An arginine on a loop of the target, the bacterial 2-oxoglutarate-dependent ethylene/succinate-forming enzyme, meets both charged and oily side chains of a 69-residue minibinder. The binder's two helices and connecting loop also reach a hydrophobic target helix edged with acidic residues.

Target sequence: MPISDRHDPVPAADPYRWAAARLQGGRLAFDRPDGFARALADGFFFVQAPAGLSLDPGDAFARGFYRPRAQGATADPYCGYAGWTEDRLAPREGYFLRKADQVEQFFLESRFWERVFPPALTGQAAAMRGFALDILRAVLAGIDLPPDLWERATGGCLSGRGVYHLTFNHFRPRIRARGLNIHKDSGWVTVLRSIEPGLEVLRDGVWLPITPRPGWFIVNFGCAIEILTRDTATPVAAVAHRVVEQRPRADGGPDRFSYALFVDSSLDAAVSDGLYRYDPAAGLVLATRFEDFLDRILHDTYEEDTHGLYEM

Starting binder: GFEDEDLGDLHEHPLFKKLVRILKRFEKAASPDNDDENAPPVGPGMRDLLEKLFRRARELVAEWRRENA

A model of the two together, with the target as the first chain:
């Protein structure tokens, strides 16, 4: 059945209360007894940002990367990154201007952070990566996946051999288009900084608006961990989500932004050759090779006419 | 791209043909010039998967070149 990009025609009277946790001693401590199971089943929850982590550098970059850098002594070091294109960096890295929706983006993998980001932002990015990996470890421990299997199961990302992006989105409110089309993330875990309304998630057939919580990250899961956990007692969902069309703010306030740390499997085929599922009786079983995964995504997305192109 | 290279019988290899087809379709989706209003978002995970397939295709080319050197 086709997926609608409209708001739910019957809005909820009260918002659904998403799970919320603190990362303490390598575990996710939830504010409710069922919080862990709900977070995994929803594929979406809030986690308190680490004490002492400044988000000012990321917020400044999110607001500035697409703007020209001012001349002279008052030049803002967080502006002027539109020239960092893939031609200058590497394929699919740097600045991108999307024609199909409101978003202009900056993608930067961890190997480029020191060369490209202001130093304070590099520090923030590294801290967010460590936090994302600790969350992933806490999830794997909480579902009783044997620790000896974690490295292989996650395609090397827990040992630092994965691919880690800090990705920035600027939503251009003068473009008449969707903010960001319906999709699922494809990797392991995403740690999202989002401080303005506009994000919606699909739960039980209903689009629910997300109210950002000051001091908290949004965390969502991707297809890789959904596949890994499908046969476990506590399956993890890859949540479908979107950003609605942004309009110029009546108060003249700043345009919406978001940015997130993404954790993905290693690019080294010797470390990561596909996606696994965990079978408690058999251990890790290869669920799909990456070429078959992408071929299926292409088939299911384009031939099924689902405009929200899922990353499975 | 790979389709223009002199790779002899590798062009007929079923896996290689599949990789090239997939890469071409996803590269178009990720192009900054793509103006299809229904075009999907191509997030970091999809970009990484494309890079994995590029690497796999390059490994097949390198292997073929060693066997035909």
């Amino acid at each position: 059945m086709p997926i609608s990009d409209r708001h739910d025609p019957v809005p909820a009277a009260d918002p659904y209360r998403w799970a919320a946790a603190r990362l303490q001693g390598g575990r996710l401590a939830f504010d409710r007894p069922d919080g862990f199971a709900r977070a995994l089943a929803d594929g979406f929850f809030f986690v308190q940002a680490p004490a002492g982590l400044s988000l000012d550098p990321g917020d400044a970059f999110a607001r500035g990367f697409y703007r020209p850098r001012a001349q002279g002594a008052t030049a803002d070091p967080y502006c002027g990154y539109a020239g960092w294109t893939e031609d200058r960096l590497a394929p699919r890295e740097g600045y991108f201007l999307r024609k199909a929706d409101q978003v202009e983006q900056f993608f930067l993998e961890s190997r480029f952070w020191e060369r490209v980001f202001p130093p304070a932002l590099t520090g923030q990015a590294a801290a967010m990566r460590g936090f994302a990996l600790d969350i992933l470890r806490a999830v794997l421990a909480g579902i009783d996946l044997p620790p000896d299997l974690w490295e292989r199961a996650t395609g090397g990302c827990l040992s630092g051999r994965g691919v880690y992006h800090l990705t920035f989105n600027h939503f251009r409110p003068r473009i008449r288009a969707r903010g960001l089309n319906i999709h699922k993330d494809s990797g392991w875990v995403t740690v999202l900084r989002s401080i303005e309304p506009g994000l919606e998630v699909l739960r039980d057939g209903v689009w629910l608006p997300i109210t950002p919580r000051p001091g908290w990250f949004i965390v969502n899961f991707g297809c890789a961990i959904e596949i890994l956990t499908r046969d476990t007692a506590t399956p993890v969902a890859a949540v479908a989500h979107r950003v609605v069309e942004q309009r110029p703010r009546a108060d003249g306030g700043p345009d919406r932004f978001s940015y997130a740390l993404f954790v993905d499997s290693s690019l080294d085929a010797a470390v990561s050759d596909g996606l696994y599922r965990y079978d408690p009786a058999a251990g890790l079983v290869l669920a799909t090779r990456f070429e078959d995964f992408l071929d299926r995504i292409l088939h299911d997305t384009y031939e099924e006419d689902t405009h929200g192109l899922y990353e499975m | 791209g790979f389709e223009d290279e002199d790779l002899g019988d590798l062009h007929e290899h079923p896996l290689f043909k599949k990789l090239v087809r997939i890469l071409k379709r996803f590269e178009k989706a990720a192009s900054p010039d793509n103006d299809d209003e229904n075009a999907p978002p191509v997030g970091p995970g999809m970009r990484d998967l494309l890079e994995k397939l590029f690497r796999r295709a390059r490994e097949l080319v390198a292997e073929w070149r060693r066997e035909n050197a």

Every structure here is predicted, and every binding outcome is computed from those structures rather than measured. Each step changes the current lead, the best binder so far. Residues numbered above 69 belong to the target.

## Step 1: Loop and second helix

Proline 41 to tyrosine changes a loop residue lying against target Leu180, Asn181 and His183. Arginine 47 to glutamine and phenylalanine 54 to aspartate replace neighbors of that target arginine, Arg92. Is this variant predicted to bind more strongly?

Prediction: Yes, it appears to, and it becomes the current lead.

Tyr41 adds contacts with Arg98, Gln105 and the Ile182 backbone. Gln47 hydrogen-bonds to Arg92, while Asp54 has no steady partner. Any of the three could be responsible.

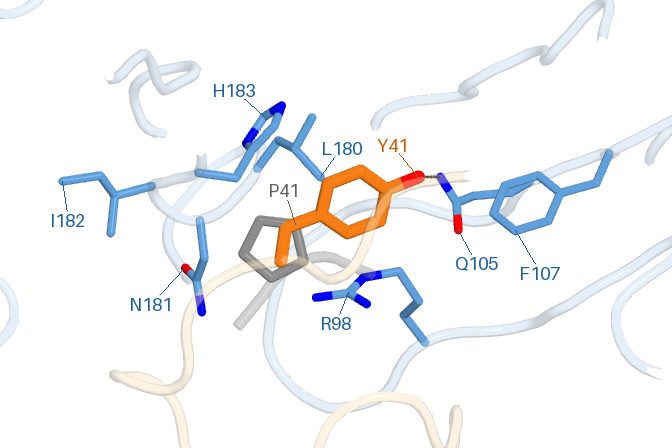
Proline 41 to tyrosine, old side chain gray and new orange, with target residues including Arg98, Gln105 and His183 in blue. Each close-up shows one of several predicted models, with close polar atoms joined by dashes; some don't hold up in repeat predictions, and the text doesn't count them.

## Step 2: Tryptophan in the loop

Binder Pro32 shares a backbone hydrogen bond with target Lys99. What is the expected binding outcome of proline 32 to tryptophan?

Prediction: Likely much impaired relative to the current lead.

Trp32 rests against Arg98, and the Lys99 bond is gone. Proline's rigidity may help shape this loop.

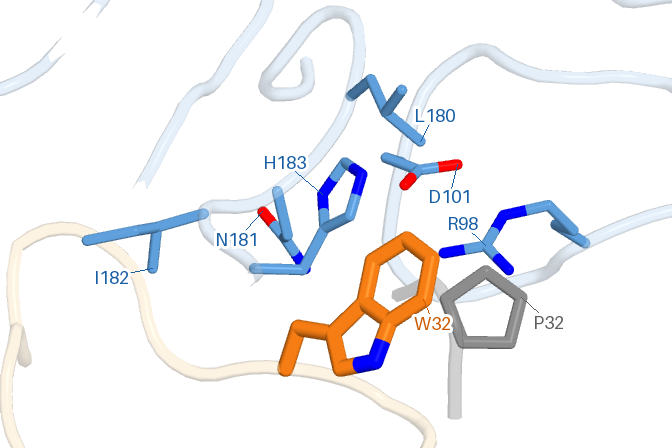
Proline 32 to tryptophan near target Arg98, with the old binder overlaid on the new pose.

## Step 3: Charge at 47

Binder Gln47 hydrogen-bonds to target Arg92. Is glutamine 47 to arginine an upgrade?

Prediction: No, more of a sidegrade, so Gln47 stays.

Arg47 bonds to the Arg92 backbone and reaches Phe96 and Phe107. Bringing two positive charges together may offset the extra packing.

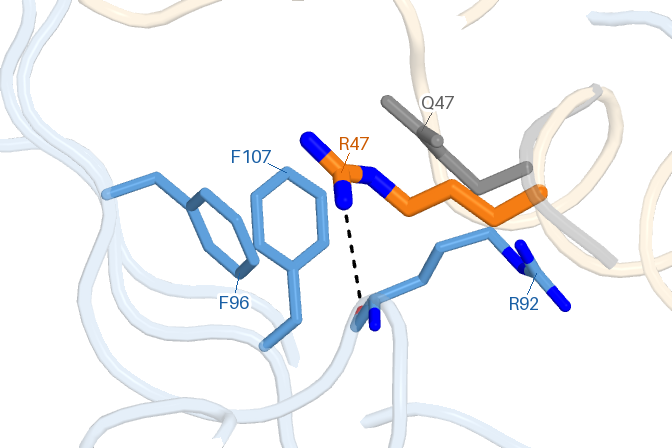
Glutamine 47 to arginine beside target Arg92, Phe96 and Phe107.

## Step 4: Along the hydrophobic helix

Phenylalanine 26 to valine and leucine 49 to tyrosine alter residues touching target Leu294 and its oily neighbors. Glycine 45 to serine alters one grazing Ser186 and Asp264. Is this variant predicted to bind more strongly?

Prediction: No, it appears to bind more weakly.

Ser45 and Tyr49 gain hydrogen bonds, but positions 26 and 49 both lose Leu294. The polar gains may not repay the lost packing.

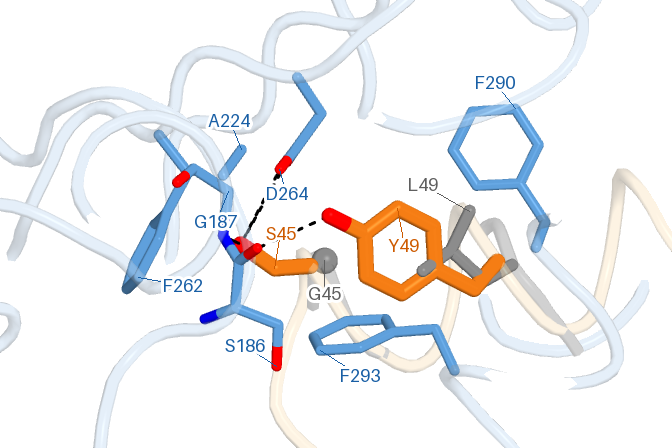
Leucine 49 to tyrosine and glycine 45 to serine near target Ser186, Asp264 and Phe293.

## Step 5: Three polar replacements

Binder Leu15 touches target Glu291, Tyr41 lies along the His183 loop, and Leu49 meets Phe290, Phe293 and Leu294. What should we expect from leucine 15 to arginine, tyrosine 41 to glutamine and leucine 49 to threonine?

Prediction: Binding is likely far weaker.

The binder cannot be placed reliably, so its contacts are unknown. One possibility is that small, polar threonine covers the hydrophobic patch poorly.

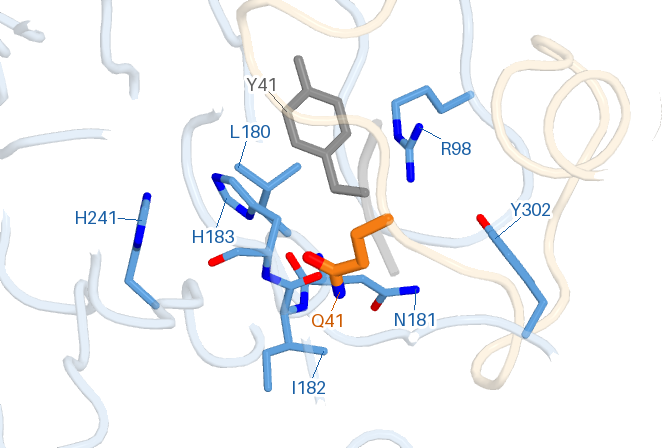
Tyrosine 41 to glutamine near target Leu180 and His183, with the variant overlaid on the earlier pose.

## Step 6: Redistributing bulk

Binder Leu50 grazes target Arg92 and Leu294, Lys52 hydrogen-bonds to the backbone around Leu267, and Leu53 touches Glu291 and Leu294. Is combining leucine 50 to tyrosine, lysine 52 to alanine and leucine 53 to phenylalanine an upgrade?

Prediction: No, a sidegrade, and the current lead stands.

Tyr50 leans on Arg92 and Phe53 adds Phe290, while Ala52 gives up lysine's hydrogen bonds. Gains and losses may cancel.

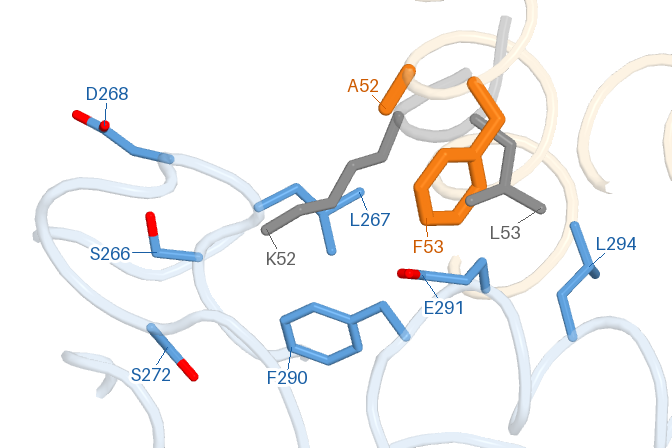
Lysine 52 to alanine and leucine 53 to phenylalanine near target Leu267, Phe290 and Leu294.

## Step 7: Charges and a ring

Histidine 13 to aspartate changes a residue with no steady target partner. Arginine 25 to lysine changes one touching Leu298 and Glu303, and glutamine 47 to tyrosine one bonded to Arg92. Is stronger binding predicted?

Prediction: No, it appears comparable, and none is kept.

Lys25 preserves the Glu303 salt bridge, Tyr47 lies against Arg92 and Phe107, and Asp13 stays unengaged, suggesting an even trade.

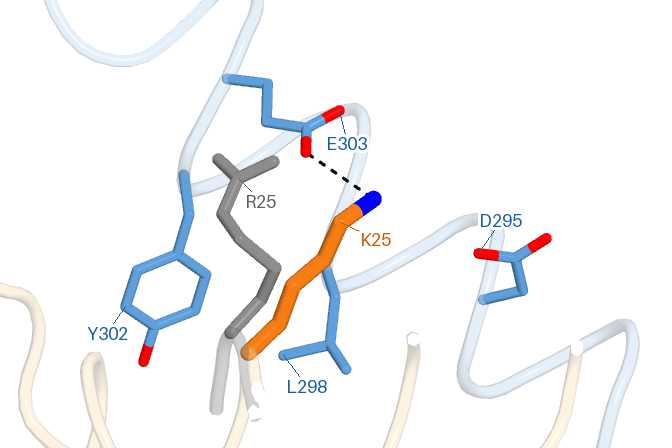
Arginine 25 to lysine near target Leu298 and Glu303.

## Step 8: Facing the strands

Binder Lys18 pairs with target Asp292, Pro44 sits on His165 and Phe262, and Asp48 lies by Val163 and Asp264. What is the expected outcome of lysine 18 to histidine, proline 44 to leucine and aspartate 48 to methionine?

Prediction: Binding is likely severely impaired.

No dependable pose emerges. Larger side chains might crowd the target's strands, and histidine probably weakens a salt bridge, but these effects cannot be separated.

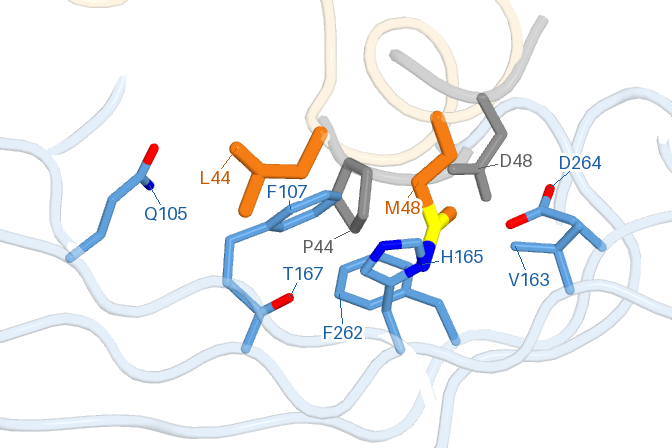
Aspartate 48 to methionine and proline 44 to leucine near target His165, Phe262 and Asp264.

## Step 9: First helix and loop

Binder Ile22 touches target Glu291 and Asp295, the Glu37 backbone bonds to Arg178 and Asn181, and Tyr41 rests on the His183 loop. Is isoleucine 22 to arginine, with glutamate 37 to aspartate and tyrosine 41 to leucine, an upgrade?

Prediction: No, a large downgrade.

The binder's placement is too uncertain for contacts to explain this. Arginine may be too long for the space at 22.

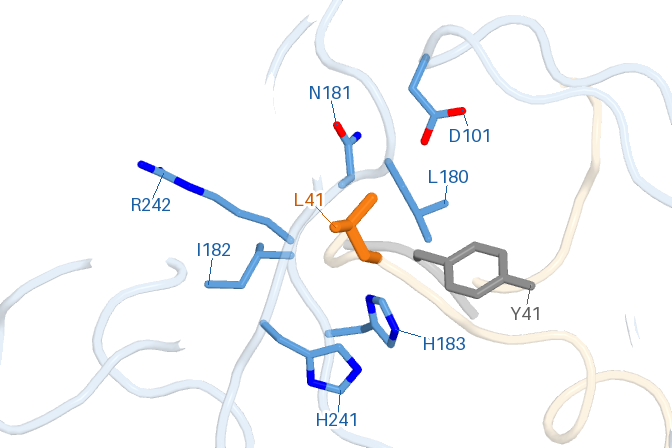
Tyrosine 41 to leucine near target Asn181 and His183, with the variant overlaid on the earlier pose.

## Step 10: Loop neighbors and an acid

Binder Pro40 touches target Thr301 and Tyr302, Tyr41 bonds to Gln105 and Ile182, and Leu50 brushes Arg92. Are proline 40 to glutamine, tyrosine 41 to valine and leucine 50 to glutamate together predicted to strengthen binding?

Prediction: No, it appears far weaker.

The pose shifts. Gln40 makes backbone bonds with Ile182 and Lys184, Val41 moves to Ser186 and Ile297, and Glu50 finds no lasting partner. As at 32, losing a proline may unsettle the loop.

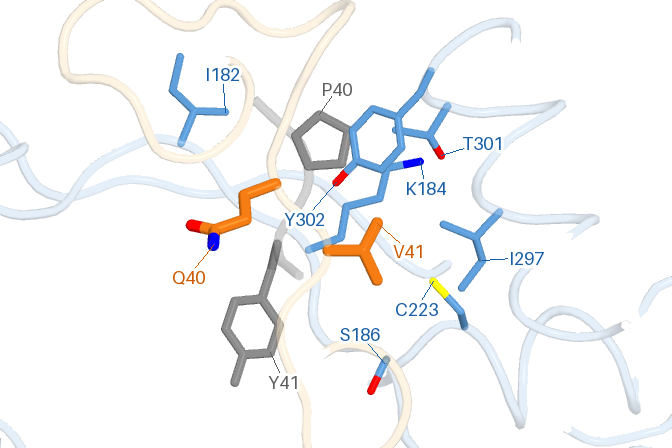
Tyrosine 41 to valine and proline 40 to glutamine near target Ile182 and Tyr302, with the old binder overlaid on the new pose.

## Step 11: A smaller side chain at 50

Binder Leu50 only skims target Arg92 and Leu294. What is the expected binding outcome of leucine 50 to alanine?

Prediction: Likely much improved, making this the current lead.

Ala50 sits against Arg92, which now forms a salt bridge with binder Asp54, although Gln47 loses its hydrogen bond. Trimming leucine probably lets Arg92 settle against the helix. Size may not be everything, since tyrosine was tolerated alongside other changes in step 6.

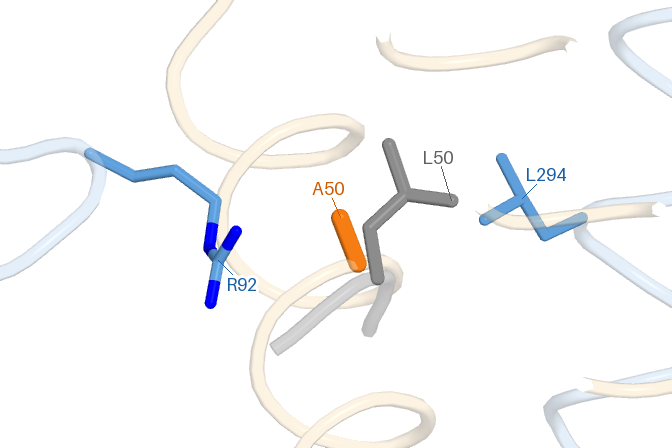
Leucine 50 to alanine with target Arg92 and Leu294.

## Step 12: Revisiting 41, 47 and 48

Binder Tyr41 now touches target Leu180 and His183, Gln47 meets Arg92, and Asp48 sits by Val163 and Asp264. Is combining tyrosine 41 to proline, glutamine 47 to arginine and aspartate 48 to serine an upgrade?

Prediction: Yes, an upgrade, and all three carry forward.

Pro41 and its neighbors engage Tyr302, Arg47 reaches Phe96 and Phe107, and Ser48 keeps Val163 without placing a negative charge beside Asp264. Relieving that repulsion plausibly helps, though serine was never tried alone.

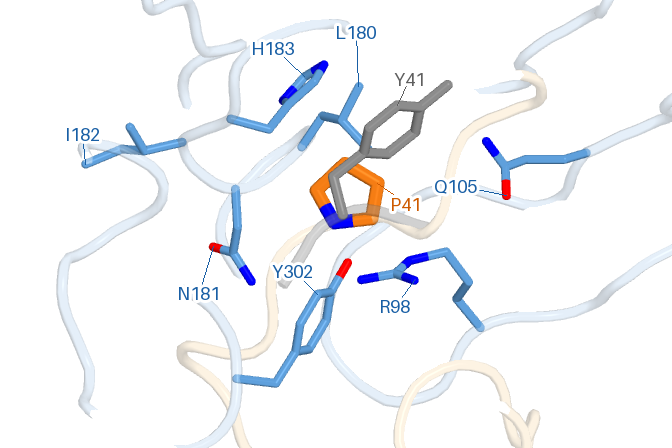
Tyrosine 41 to proline near target Leu180, His183 and Tyr302.

## Step 13: Reversing a charge

Binder Glu51 forms a salt bridge with target Arg92 and touches Leu267. Is the glutamate 51 to lysine variant predicted to bind more strongly?

Prediction: No, it appears comparable, so Glu51 stays.

Lys51 pairs with Glu93 and Glu109 but approaches positive Arg111. This mixed surface seems to accept either charge.

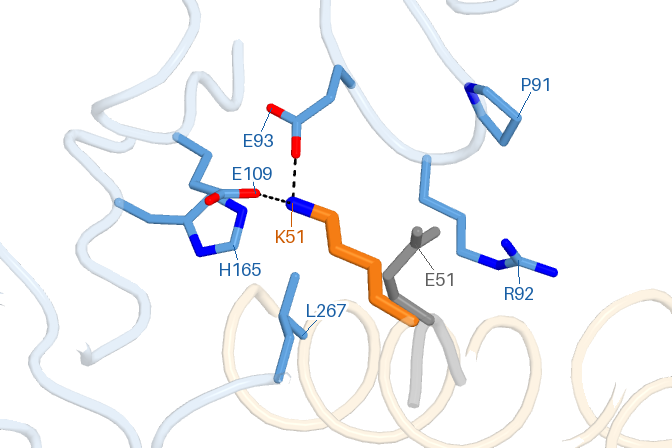
Glutamate 51 to lysine among target Arg92, Glu93 and Glu109.

## Step 14: One carbon fewer

Binder Ile22 rests on target Glu291, Leu294 and Asp295. What should we expect from isoleucine 22 to valine?

Prediction: Binding is likely comparable, and Ile22 remains.

Val22 still meets Leu294 and Asp295, so its similar branched shape apparently suffices.

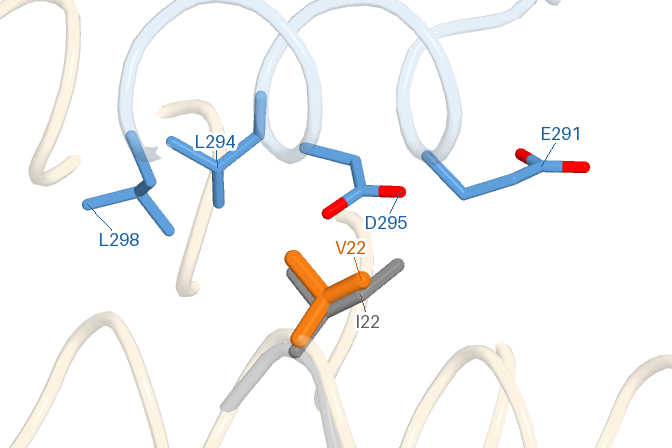
Isoleucine 22 to valine beside target Glu291, Leu294 and Asp295.

## Step 15: A hydrocarbon at 52

Binder Lys52 hydrogen-bonds to the backbone of target Ser265 and lies across Leu267 and Phe290. Is lysine 52 to isoleucine an upgrade?

Prediction: No, more of a sidegrade, and it is not kept.

Ile52 loses the bond but retains Leu267 and Phe290, suggesting that lysine's charged tip is dispensable here.

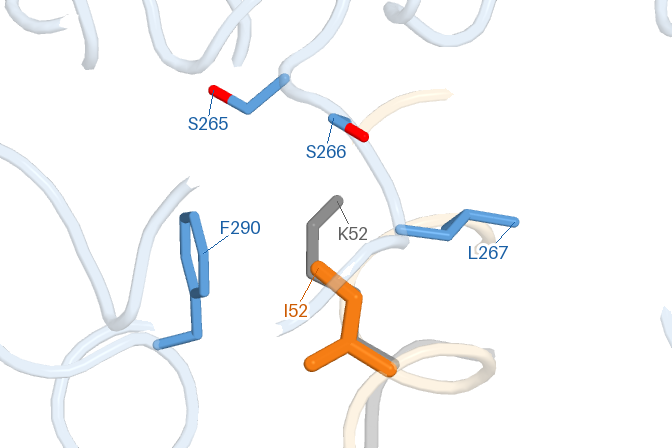
Lysine 52 to isoleucine near target Ser265, Leu267 and Phe290.

## Step 16: A ring at 22

Isoleucine 22 to phenylalanine changes the residue facing target Glu291, Leu294 and Asp295. Is this variant predicted to bind more strongly?

Prediction: No, it appears to bind far more weakly.

Phe22 misses Leu294, and binder Arg21 loses its salt bridge to Asp295. The ring is probably too bulky for these closely set helices.

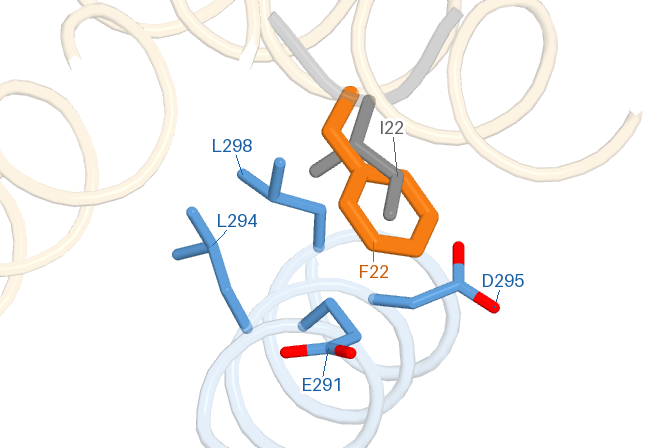
Isoleucine 22 to phenylalanine beside target Glu291, Leu294 and Asp295.

## What this target wants

The best design comes from step 12 and is predicted to bind far better than the start. Its net changes are aspartate 48 to serine, leucine 50 to alanine and phenylalanine 54 to aspartate.

Final binder: GFEDEDLGDLHEHPLFKKLVRILKRFEKAASPDNDDENAPPVGPGMRSLAEKLDRRARELVAEWRRENA

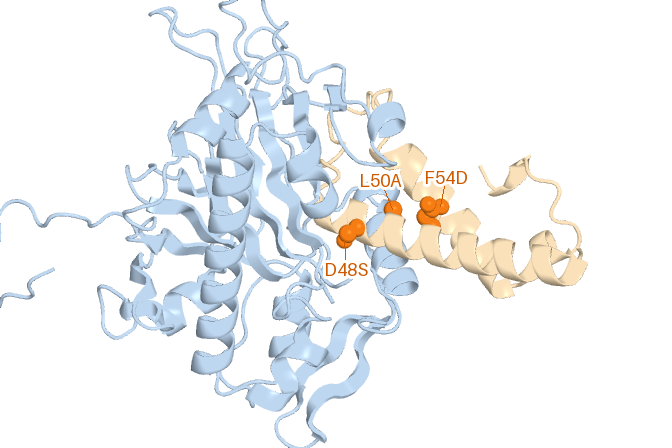
The final complex, target pale blue and binder pale orange, with side chains that differ from the start as orange spheres.

Around target Arg92, the predictions favor alanine at binder position 50, the clearest single gain, with Asp54 supplying a salt bridge. Against the strands, they favor compact Pro44 and small, neutral Ser48, though that evidence comes from combined changes.

On the target helix bearing Phe290 and Leu294, they favor aliphatic side chains: isoleucine or valine at 22 and probably leucine at 49. Binder Lys18, Arg21 and Arg25 pair with the acids alongside. In the loop, Pro40 and Pro41 engage target Tyr302. Positions 47, 51 and 52 are more forgiving.

The predictions argue against phenylalanine at 22 and tryptophan in place of Pro32. Less certainly, they discourage polar residues at 49, added bulk at 44 and 48, replacing Pro40, and an acid facing target Asp264.